Biochemist: The target is the transcriptional coactivator p15 (PC4) C-terminal domain-containing protein from a marine sediment metagenome: MEKEKTIDSFDVSDQFRLKLHTGQFRNEERIDLRLYVIKPEGELDIPTKKGINIHSEHLDRLIQMTEKLKNI

The starting antibody Fv, numbered sequentially along its heavy (H:) and light (L:) chains, is: VH: QVQLQQSGPEVVKPGASVKMSCKASGYTFTDYVMHWVRQKPGQGLDWIGYIYPENGIIDYDEKFKGKATLTSDTSTSTAYMELSSLRSEDTAVYYCARDADPPYLLGQLGYWGQGTLVTVSS VL: DIVMTQSPDSLAVSLGERVTMNCKSSQSLSIGDEDVLTVAWYQQKPGQSPKLLIYWTDELDSGVPDRFSGSGSGTDFTLTISSVQAEDVAVYYCQQVGPTFTFGGGTKLEIK

Predicted complex (target, then binder):
């Protein structure tokens, strides 16, 4: 409900977790999709520079773009 | 507008404990992790640990486990650090610091308090 | 685990000169094929708290003059001031940002 809310996540390897977040940044609703270094339970995973952060107004276009992958 | 106001200096004897505060304003306190950093006189910076007020997750650098205790009070937007069993080598300025504005950062300290000087003398 | 070594320990330059200072980590940090080690850079003027200049190796923090720039990868990272000004007298710290948050020992910049 704060600056960050995890919508979904999954492990891409033993060391990395992909996280989808949403939240406000500079008074804009943002979507963040980012690789995190997995940390032991009870610690915060460490965000990496590998990710994208976009304004949520682009959500429908992002969904449409990714749906094209189902046909390859 | 982000401000971190730290409690005043402390002079204590070896073996004492001290609890210092860091009052945050200008942002939603629970949205950002609060870090603590030590600077001994004339020396560099040592990361101590963090607390995430939103969920209470805490982590410490290994050399501060058992020495530092981090807490927060969301009703007053205040983070606290208690240092126990103080020795003369614990004499230092202690900073609280918050991550910079991008919400996907951790440990990149964009806002700093003015520091709390703790002097341990016999 | 990771030690961050800054060099030189100090330097003195004339106003308007280009300054480069270095930060070297004791090991690279690659997990799988991903390089996850980045550094942040801080300025600390006499009697003041540290101020963030650069995050994620090369991103300028808000309000930092563009004469400051960061670069590097692997184990070798650099802070550059393209044209030193009098207000740049400070100690500069690098910080490993990855699984740990370790600071380097600092580089003192003076005007001669």
């Amino acid at each position: 409900m704060e600056k960050e809310k995890t919508i979904d996540s999954f492990d891409v390897s033993d060391q990395f977790r992909l996280k989808l977040h949403t939240g406000q940044f500079r008074n804009e609703e943002r979507i963040d999709l980012r690789l995190y270094v997995i940390k032991p339970e009870g610690e915060l995973d460490i965000p990496t520079k590998k990710g994208i952060n976009i304004h949520s107004e682009h959500l429908d276009r992002l969904i449409q773009m990714t749906e094209k992958l189902k046909n390859i | 507008q982000v401000q971190l106001q730290q409690s005043g200096p402390e002079v204590v004897k070896p073996g004492a404990s001290v609890k210092m505060s860091c009052k945050a304003s200008g942002y939603t306190f629970t949205d950002y992790v609060m870090h603590w950093v030590r600077q001994k006189p004339g020396q560099g910076l040592d990361w101590i640990g963090y607390i995430y007020p939103e969920n209470g997750i805490i982590d410490y650098d290994e050399k501060f486990k058992g020495k530092a205790t981090l807490t927060s009070d969301t009703s007053t937007s205040t983070a606290y650090m208690e240092l126990s069993s103080l020795r003369s080598e614990d004499t230092a300025v202690y900073y609280c610091a918050r991550d910079a504005d991008p919400p996907y950062l951790l440990g990149q300290l964009g806002y700093w308090g003015q520091g709390t000087l703790v002097t341990v003398s016999s | 685990d990771i030690v961050m070594t800054q060099s030189p320990d100090s330097l003195a330059v004339s106003l308007g000169e280009r300054v480069t200072m270095n930060c070297k980590s004791s090991q690279s940090l690659s997990i799988g094929d991903e390089d996850v080690l980045t550094v942040a850079w801080y300025q600390q003027k006499p009697g003041q708290s540290p101020k963030l200049l650069i995050y994620w190796t090369d991103e300028l923090d808000s309000g930092v003059p563009d004469r400051f720039s960061g670069s590097g990868s692997g184990t070798d990272f650099t802070l550059t001031i393209s044209s030193v000004q009098a207000e740049d007298v400070a100690v500069y710290y690098c910080q490993q940002v990855g699984p740990t948050f370790t600071f380097g020992g600092g580089t003192k910049l003076e005007i001669k």

Structural biologist: Every structure and outcome here is predicted, not measured.

Biochemist: What does H:Tyr50Trp + H:Tyr104Glu + L:Trp56Glu do?

Structural biologist: It ranks lower than the start, which remains the baseline. H:Trp50 still touches the target's Leu44 but loses the tyrosine's hydrogen bond to its backbone. H:Glu104 puts a negative charge beside the target's Asp32, probably unfavorably. L:Glu56 gives up the tryptophan's contacts with Arg34 and Thr48 and its backbone hydrogen bond to Lys49. Any of these could contribute.

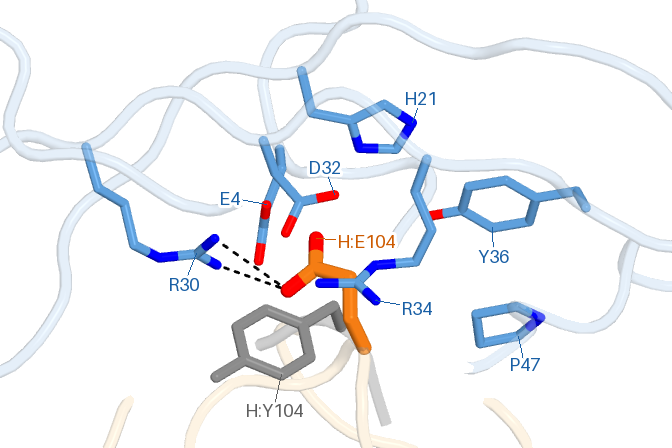
H:Tyr104Glu near Asp32 and Arg34, with the old side chain gray, the new one orange and target residues blue. Here and below, any dashes link polar atoms that lie close in one sampled model; only those that persist from model to model count as bonds in the text.

Biochemist: And H:Asp101Gly + L:Glu34Ser?

Structural biologist: It scores level with the baseline and is not kept. Position H:101 only grazes the target's Phe25 either way. L:Ser34 loses the glutamate's salt bridge to Lys50 and its contact with Phe16, though new hydrogen bonds elsewhere may compensate.

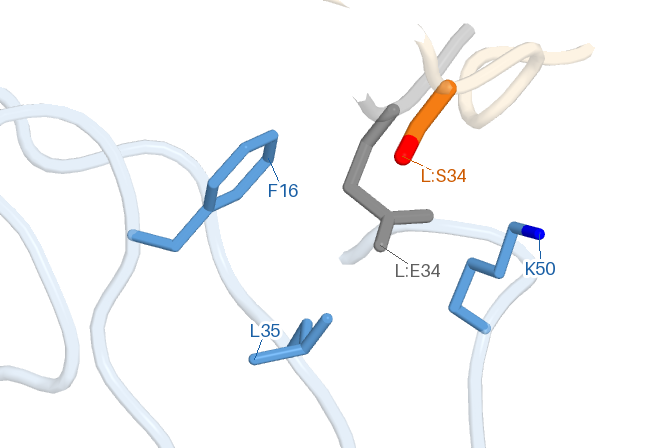
L:Glu34Ser with the target's Phe16 and Lys50.

Biochemist: What about H:Asp31Glu + H:Pro103Asn + H:Leu106Phe?

Structural biologist: Predicted binding is essentially unchanged, so the baseline stays. The pose shifts: H:Glu31 loses the target's Lys3, and H:Asn103 trades contact with Phe25 for a hydrogen bond to His21. H:Phe106 lies against Leu44, Ile46 and Pro47, as the leucine does.

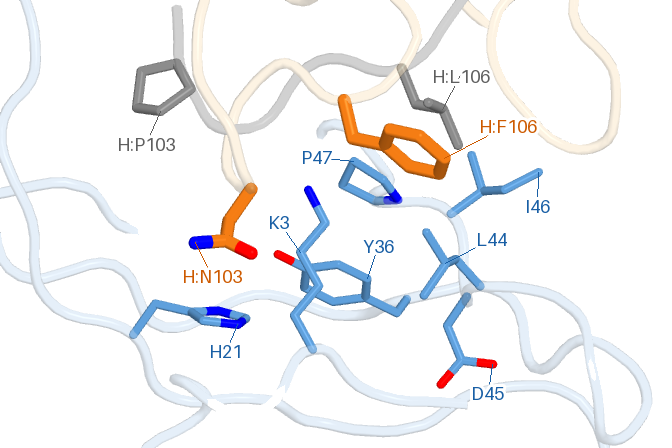
H:Leu106Phe + H:Pro103Asn with the target's His21, Leu44, Ile46 and Pro47.

Biochemist: Suppose H:Leu106Phe comes with L:Gly98Ser instead?

Structural biologist: The modelled interaction gets stronger, and this becomes the baseline. H:Phe106, in CDR-H3, keeps the same nonpolar partners, which its broader ring may cover better. L:Ser98, in CDR-L3, brushes more of the target than glycine does, and neighboring L:Pro99 now meets Val37. Neither substitution can be credited alone.

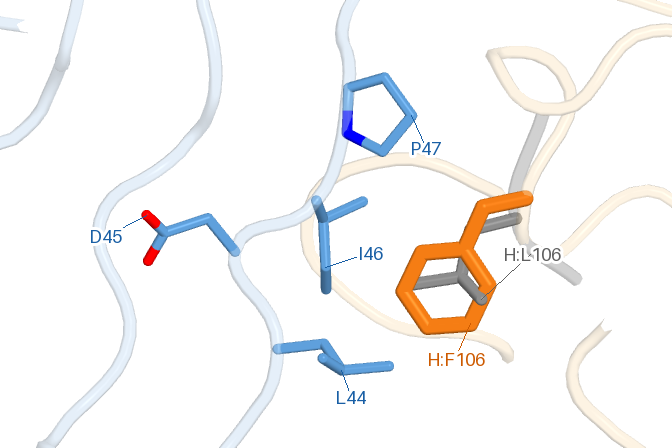
H:Leu106Phe against the target's Leu44, Ile46 and Pro47.

Biochemist: How does H:Tyr27Arg + H:Tyr50Lys fare?

Structural biologist: It scores far below the baseline and is dropped. The model cannot place the binder reliably, so there are no new contacts to interpret. H:Tyr27 has no lasting contact to lose, whereas H:Tyr50 holds the target's Leu44. That makes position 50 the likelier cause, though the arginine could disturb its own loop.

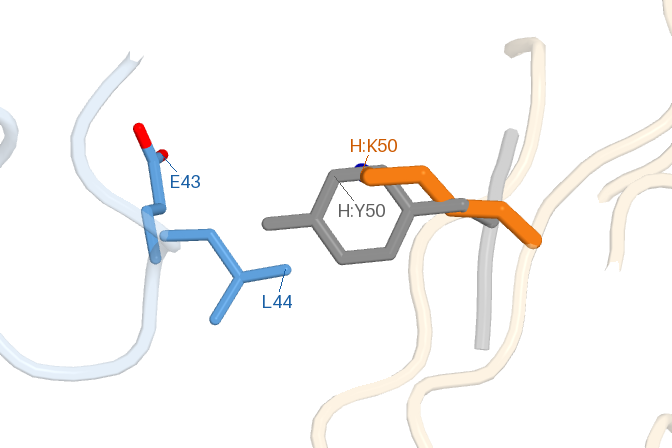
H:Tyr50Lys with the target's Glu43 and Leu44.

Biochemist: What happens with H:Ile58Phe + H:Pro102Asn + L:Ile31Leu?

Structural biologist: This design is more likely to bind, by the model, and takes over as baseline. L:Leu31, in CDR-L1, keeps the target's Phe16 and Leu35 and adds Val12, perhaps because its branching suits that nonpolar patch. H:Phe58 only skims Gly42 and Glu43, and H:Asn102 touches Phe25 less than proline does. H:Tyr104 also gains Pro47 and a hydrogen bond to Glu4, so the benefit may be indirect.

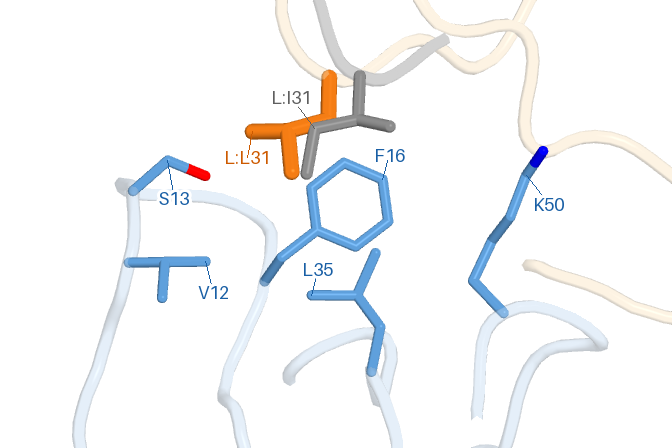
L:Ile31Leu beside the target's Val12, Phe16 and Leu35.

Biochemist: And H:Tyr50Gly + H:Ile57Arg + H:Phe106Tyr?

Structural biologist: The set is predicted to weaken binding greatly and is discarded. Glycine has no side chain, so H:50 loses both its packing and its hydrogen bond with the target's Leu44. H:Arg57's new hydrogen bond to the Glu43 backbone apparently cannot compensate. H:Tyr106 keeps its partners but brings a hydroxyl to a nonpolar surface.

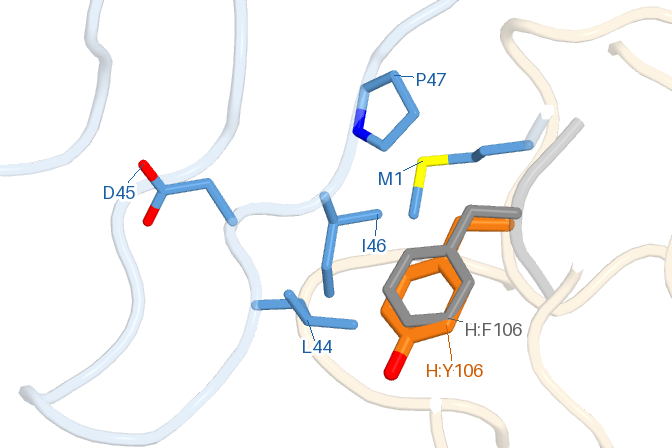
H:Phe106Tyr with the target's Leu44, Ile46 and Pro47.

Biochemist: Where does H:Ile57Ala + H:Tyr104Gln + L:Pro99Leu land?

Structural biologist: Above the baseline, which it replaces. H:Ala57 lets go of the target's Glu43 but retains Leu44, while adjacent H:Phe58 gains a backbone-to-backbone hydrogen bond with Gly42. The smaller side chain may let CDR-H2 settle closer. H:Gln104 loses Pro47 but keeps Asp32, Arg34 and the Glu4 hydrogen bond; a neutral amide plausibly suits these mixed charges. L:Leu99 preserves a backbone hydrogen bond to Lys39. The individual contributions are unresolved.

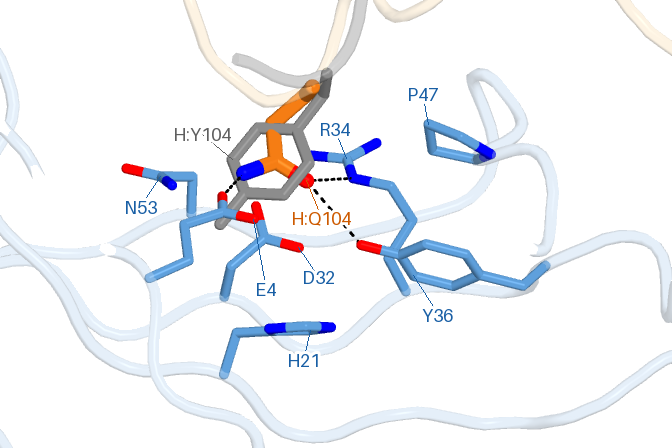
H:Tyr104Gln among the target's Glu4, Asp32, Arg34 and Pro47.

Biochemist: What about H:Gln104Ser + H:Phe106Tyr + L:Phe101Ile?

Structural biologist: The modelled interaction gets much weaker, so the baseline holds. H:Ser104 hydrogen-bonds to the target's Asp32 and Arg34 but no longer to Glu4. H:Tyr106 loses Leu44, and L:Ile101 loses the phenylalanine's contact with Ile46. The new polar contacts seem a poor exchange for that hydrophobic packing.

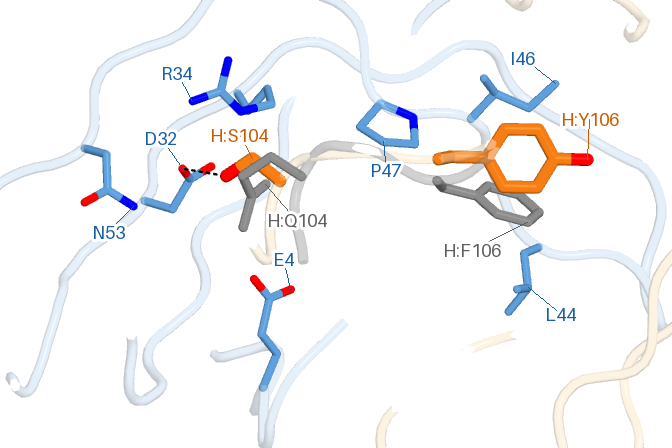
H:Gln104Ser + H:Phe106Tyr with the target's Asp32, Arg34, Leu44 and Ile46.

Biochemist: And restoring starting residues with H:Asn102Pro + H:Gln104Tyr + L:Leu99Pro?

Structural biologist: That ranks lower and is not adopted. H:Pro102 still meets the target's Phe25, but H:Tyr104 lacks the Glu4 hydrogen bond. L:Pro99 swaps the Lys39 hydrogen bond for contact with Val37, and L:Glu59 loses its salt bridge to Lys49. These polar losses may add up.

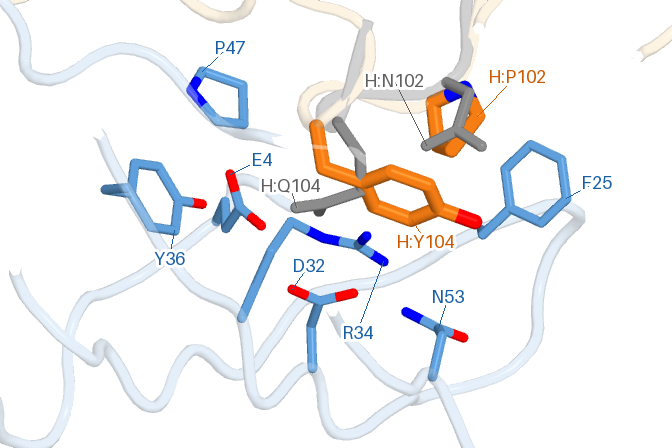
H:Gln104Tyr + H:Asn102Pro with the target's Glu4, Phe25, Asp32 and Arg34.

Biochemist: How about H:Tyr50Leu + H:Phe58Trp?

Structural biologist: It is less likely to bind, by the model, and is set aside. H:Leu50 scarcely reaches the target's Leu44 and has no hydroxyl for its backbone. H:Trp58 loses the Gly42 hydrogen bond. Both appear to loosen CDR-H2's hold on this target loop.

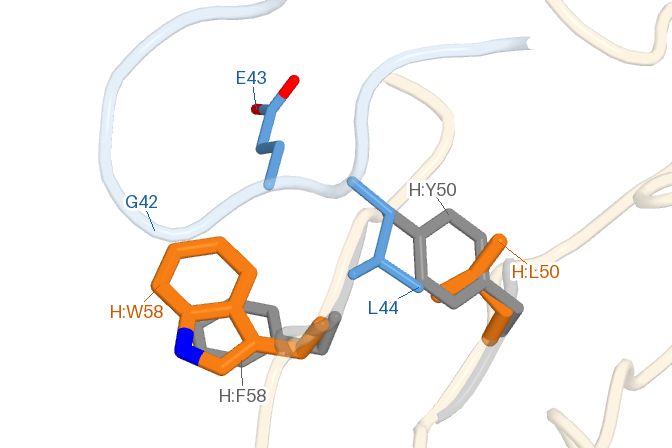
H:Tyr50Leu + H:Phe58Trp beside the target's Gly42, Glu43 and Leu44.

Biochemist: What comes of H:Phe106Tyr + L:Trp56Tyr + L:Thr100Ser?

Structural biologist: It scores below the baseline, which stays. L:Tyr56 gains hydrogen bonds to the target backbone at Pro47 and Thr48 but loses Arg34. H:Tyr106 keeps its partners, and L:100 only grazes Ile46 either way. The contacts give no clear explanation, though every design with H:Tyr106 so far ranks lower.

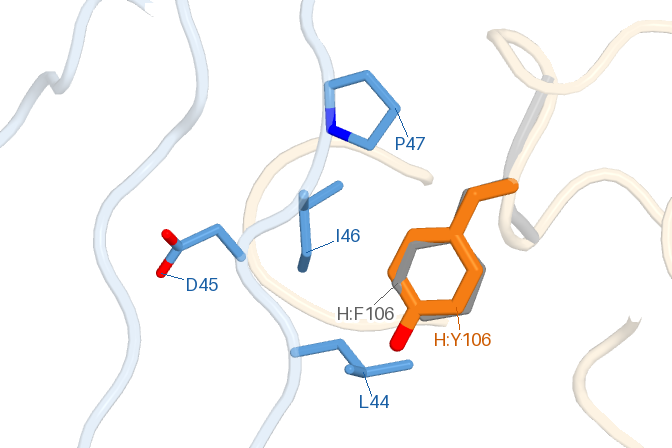
H:Phe106Tyr beside the target's Leu44, Ile46 and Pro47.

Biochemist: And H:Tyr50Met + H:Tyr52Ile + L:Val36Pro?

Structural biologist: It ranks far lower and is not kept. H:Met50 and H:Ile52 still touch the target's Leu44, but the hydrogen bond to its backbone disappears, along with H:Ala57's contact and H:Phe58's bond to Gly42. The two tyrosines may brace this whole region. L:Pro36 keeps Phe16 and Thr48 and adds Lys50, but could strain CDR-L1.

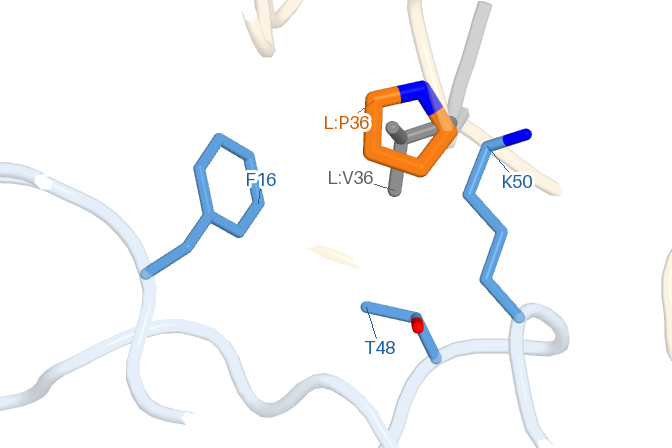
L:Val36Pro with the target's Phe16, Thr48 and Lys50.

Biochemist: What does H:Asn102Phe + H:Gln108Tyr + L:Asp61Glu do?

Structural biologist: The ranking hardly moves, so the baseline remains. H:Phe102 leaves the target's Phe25 for Leu44 and a backbone hydrogen bond to Lys3. Salt bridges form from L:Glu61 to Arg26 and from H:Asp101 to Lys3, while H:108 stays off the target. Losses elsewhere, including the Glu4 hydrogen bond, may cancel the gains.

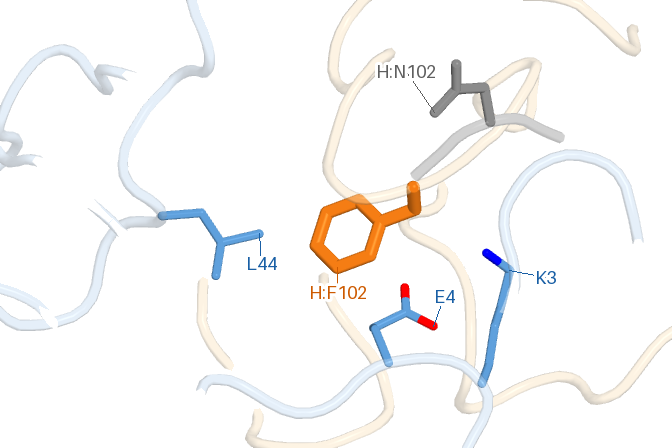
H:Asn102Phe near the target's Lys3 and Leu44, with the old binder laid onto the new pose.

Biochemist: And H:Gln104Tyr + L:Leu31Ile?

Structural biologist: It scores about the same and is not adopted. H:Tyr104 exchanges the hydrogen bond with the target's Glu4 for contact with Pro47, and L:Ile31 touches Phe16 and Leu35 just as leucine does. Unless their effects cancel, neither position explains much of the earlier gains.

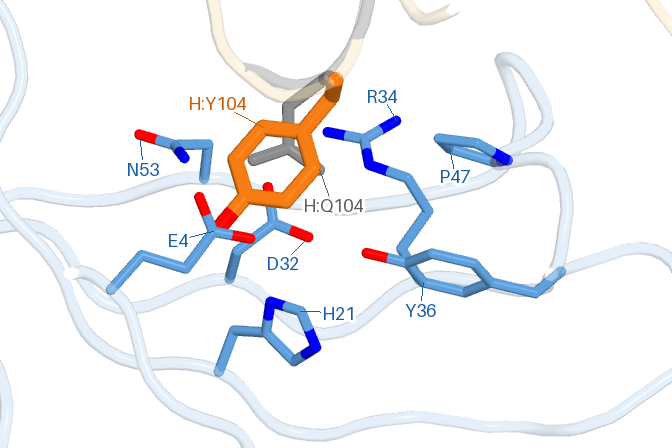
H:Gln104Tyr with the target's Glu4, Asp32, Arg34 and Pro47.

Biochemist: Which design is best overall?

Structural biologist: The standing baseline, with H:Ile57Ala + H:Ile58Phe + H:Pro102Asn + H:Tyr104Gln + H:Leu106Phe + L:Ile31Leu + L:Gly98Ser + L:Pro99Leu. It ranks far above the start, and its predicted interface is confident: VH: QVQLQQSGPEVVKPGASVKMSCKASGYTFTDYVMHWVRQKPGQGLDWIGYIYPENGAFDYDEKFKGKATLTSDTSTSTAYMELSSLRSEDTAVYYCARDADNPQLFGQLGYWGQGTLVTVSS VL: DIVMTQSPDSLAVSLGERVTMNCKSSQSLSLGDEDVLTVAWYQQKPGQSPKLLIYWTDELDSGVPDRFSGSGSGTDFTLTISSVQAEDVAVYYCQQVSLTFTFGGGTKLEIK

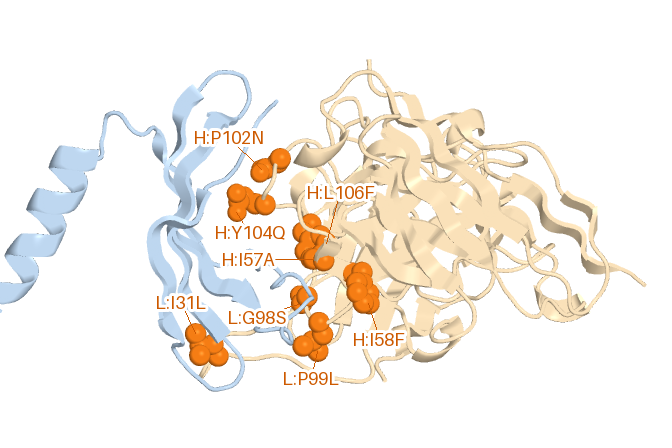
The final complex, target pale blue and binder pale orange, with side chains that differ from the start as orange spheres.

Biochemist: So what does this target want from a binder?

Structural biologist: The predictions favor aromatic cover for its Leu44, Ile46 and Pro47, supplied by H:Tyr50, H:Tyr52, H:Phe106 and L:Phe101. H:Tyr50 has the most support: it also hydrogen-bonds to the Leu44 backbone, and every design replacing it ranks lower. Nearby, the best design has a small H:Ala57, with backbone hydrogen bonds from H:Phe58 to Gly42 and from L:Leu99 to Lys39.

The target's Phe16 takes aliphatic side chains, with leucine or isoleucine at L:31. Its Lys49 sits against L:Trp56 and pairs with acidic L:Asp58 and L:Glu59. Beside Asp32 and Arg34, neutral glutamine or tyrosine serves at H:104.

The predictions argue against replacing H:Tyr50 or L:Trp56, putting an acid or serine at H:104, adding a hydroxyl at H:106, or trading hydrophobic packing for extra hydrogen bonds. Because substitutions always come in groups, each of these preferences is an inference.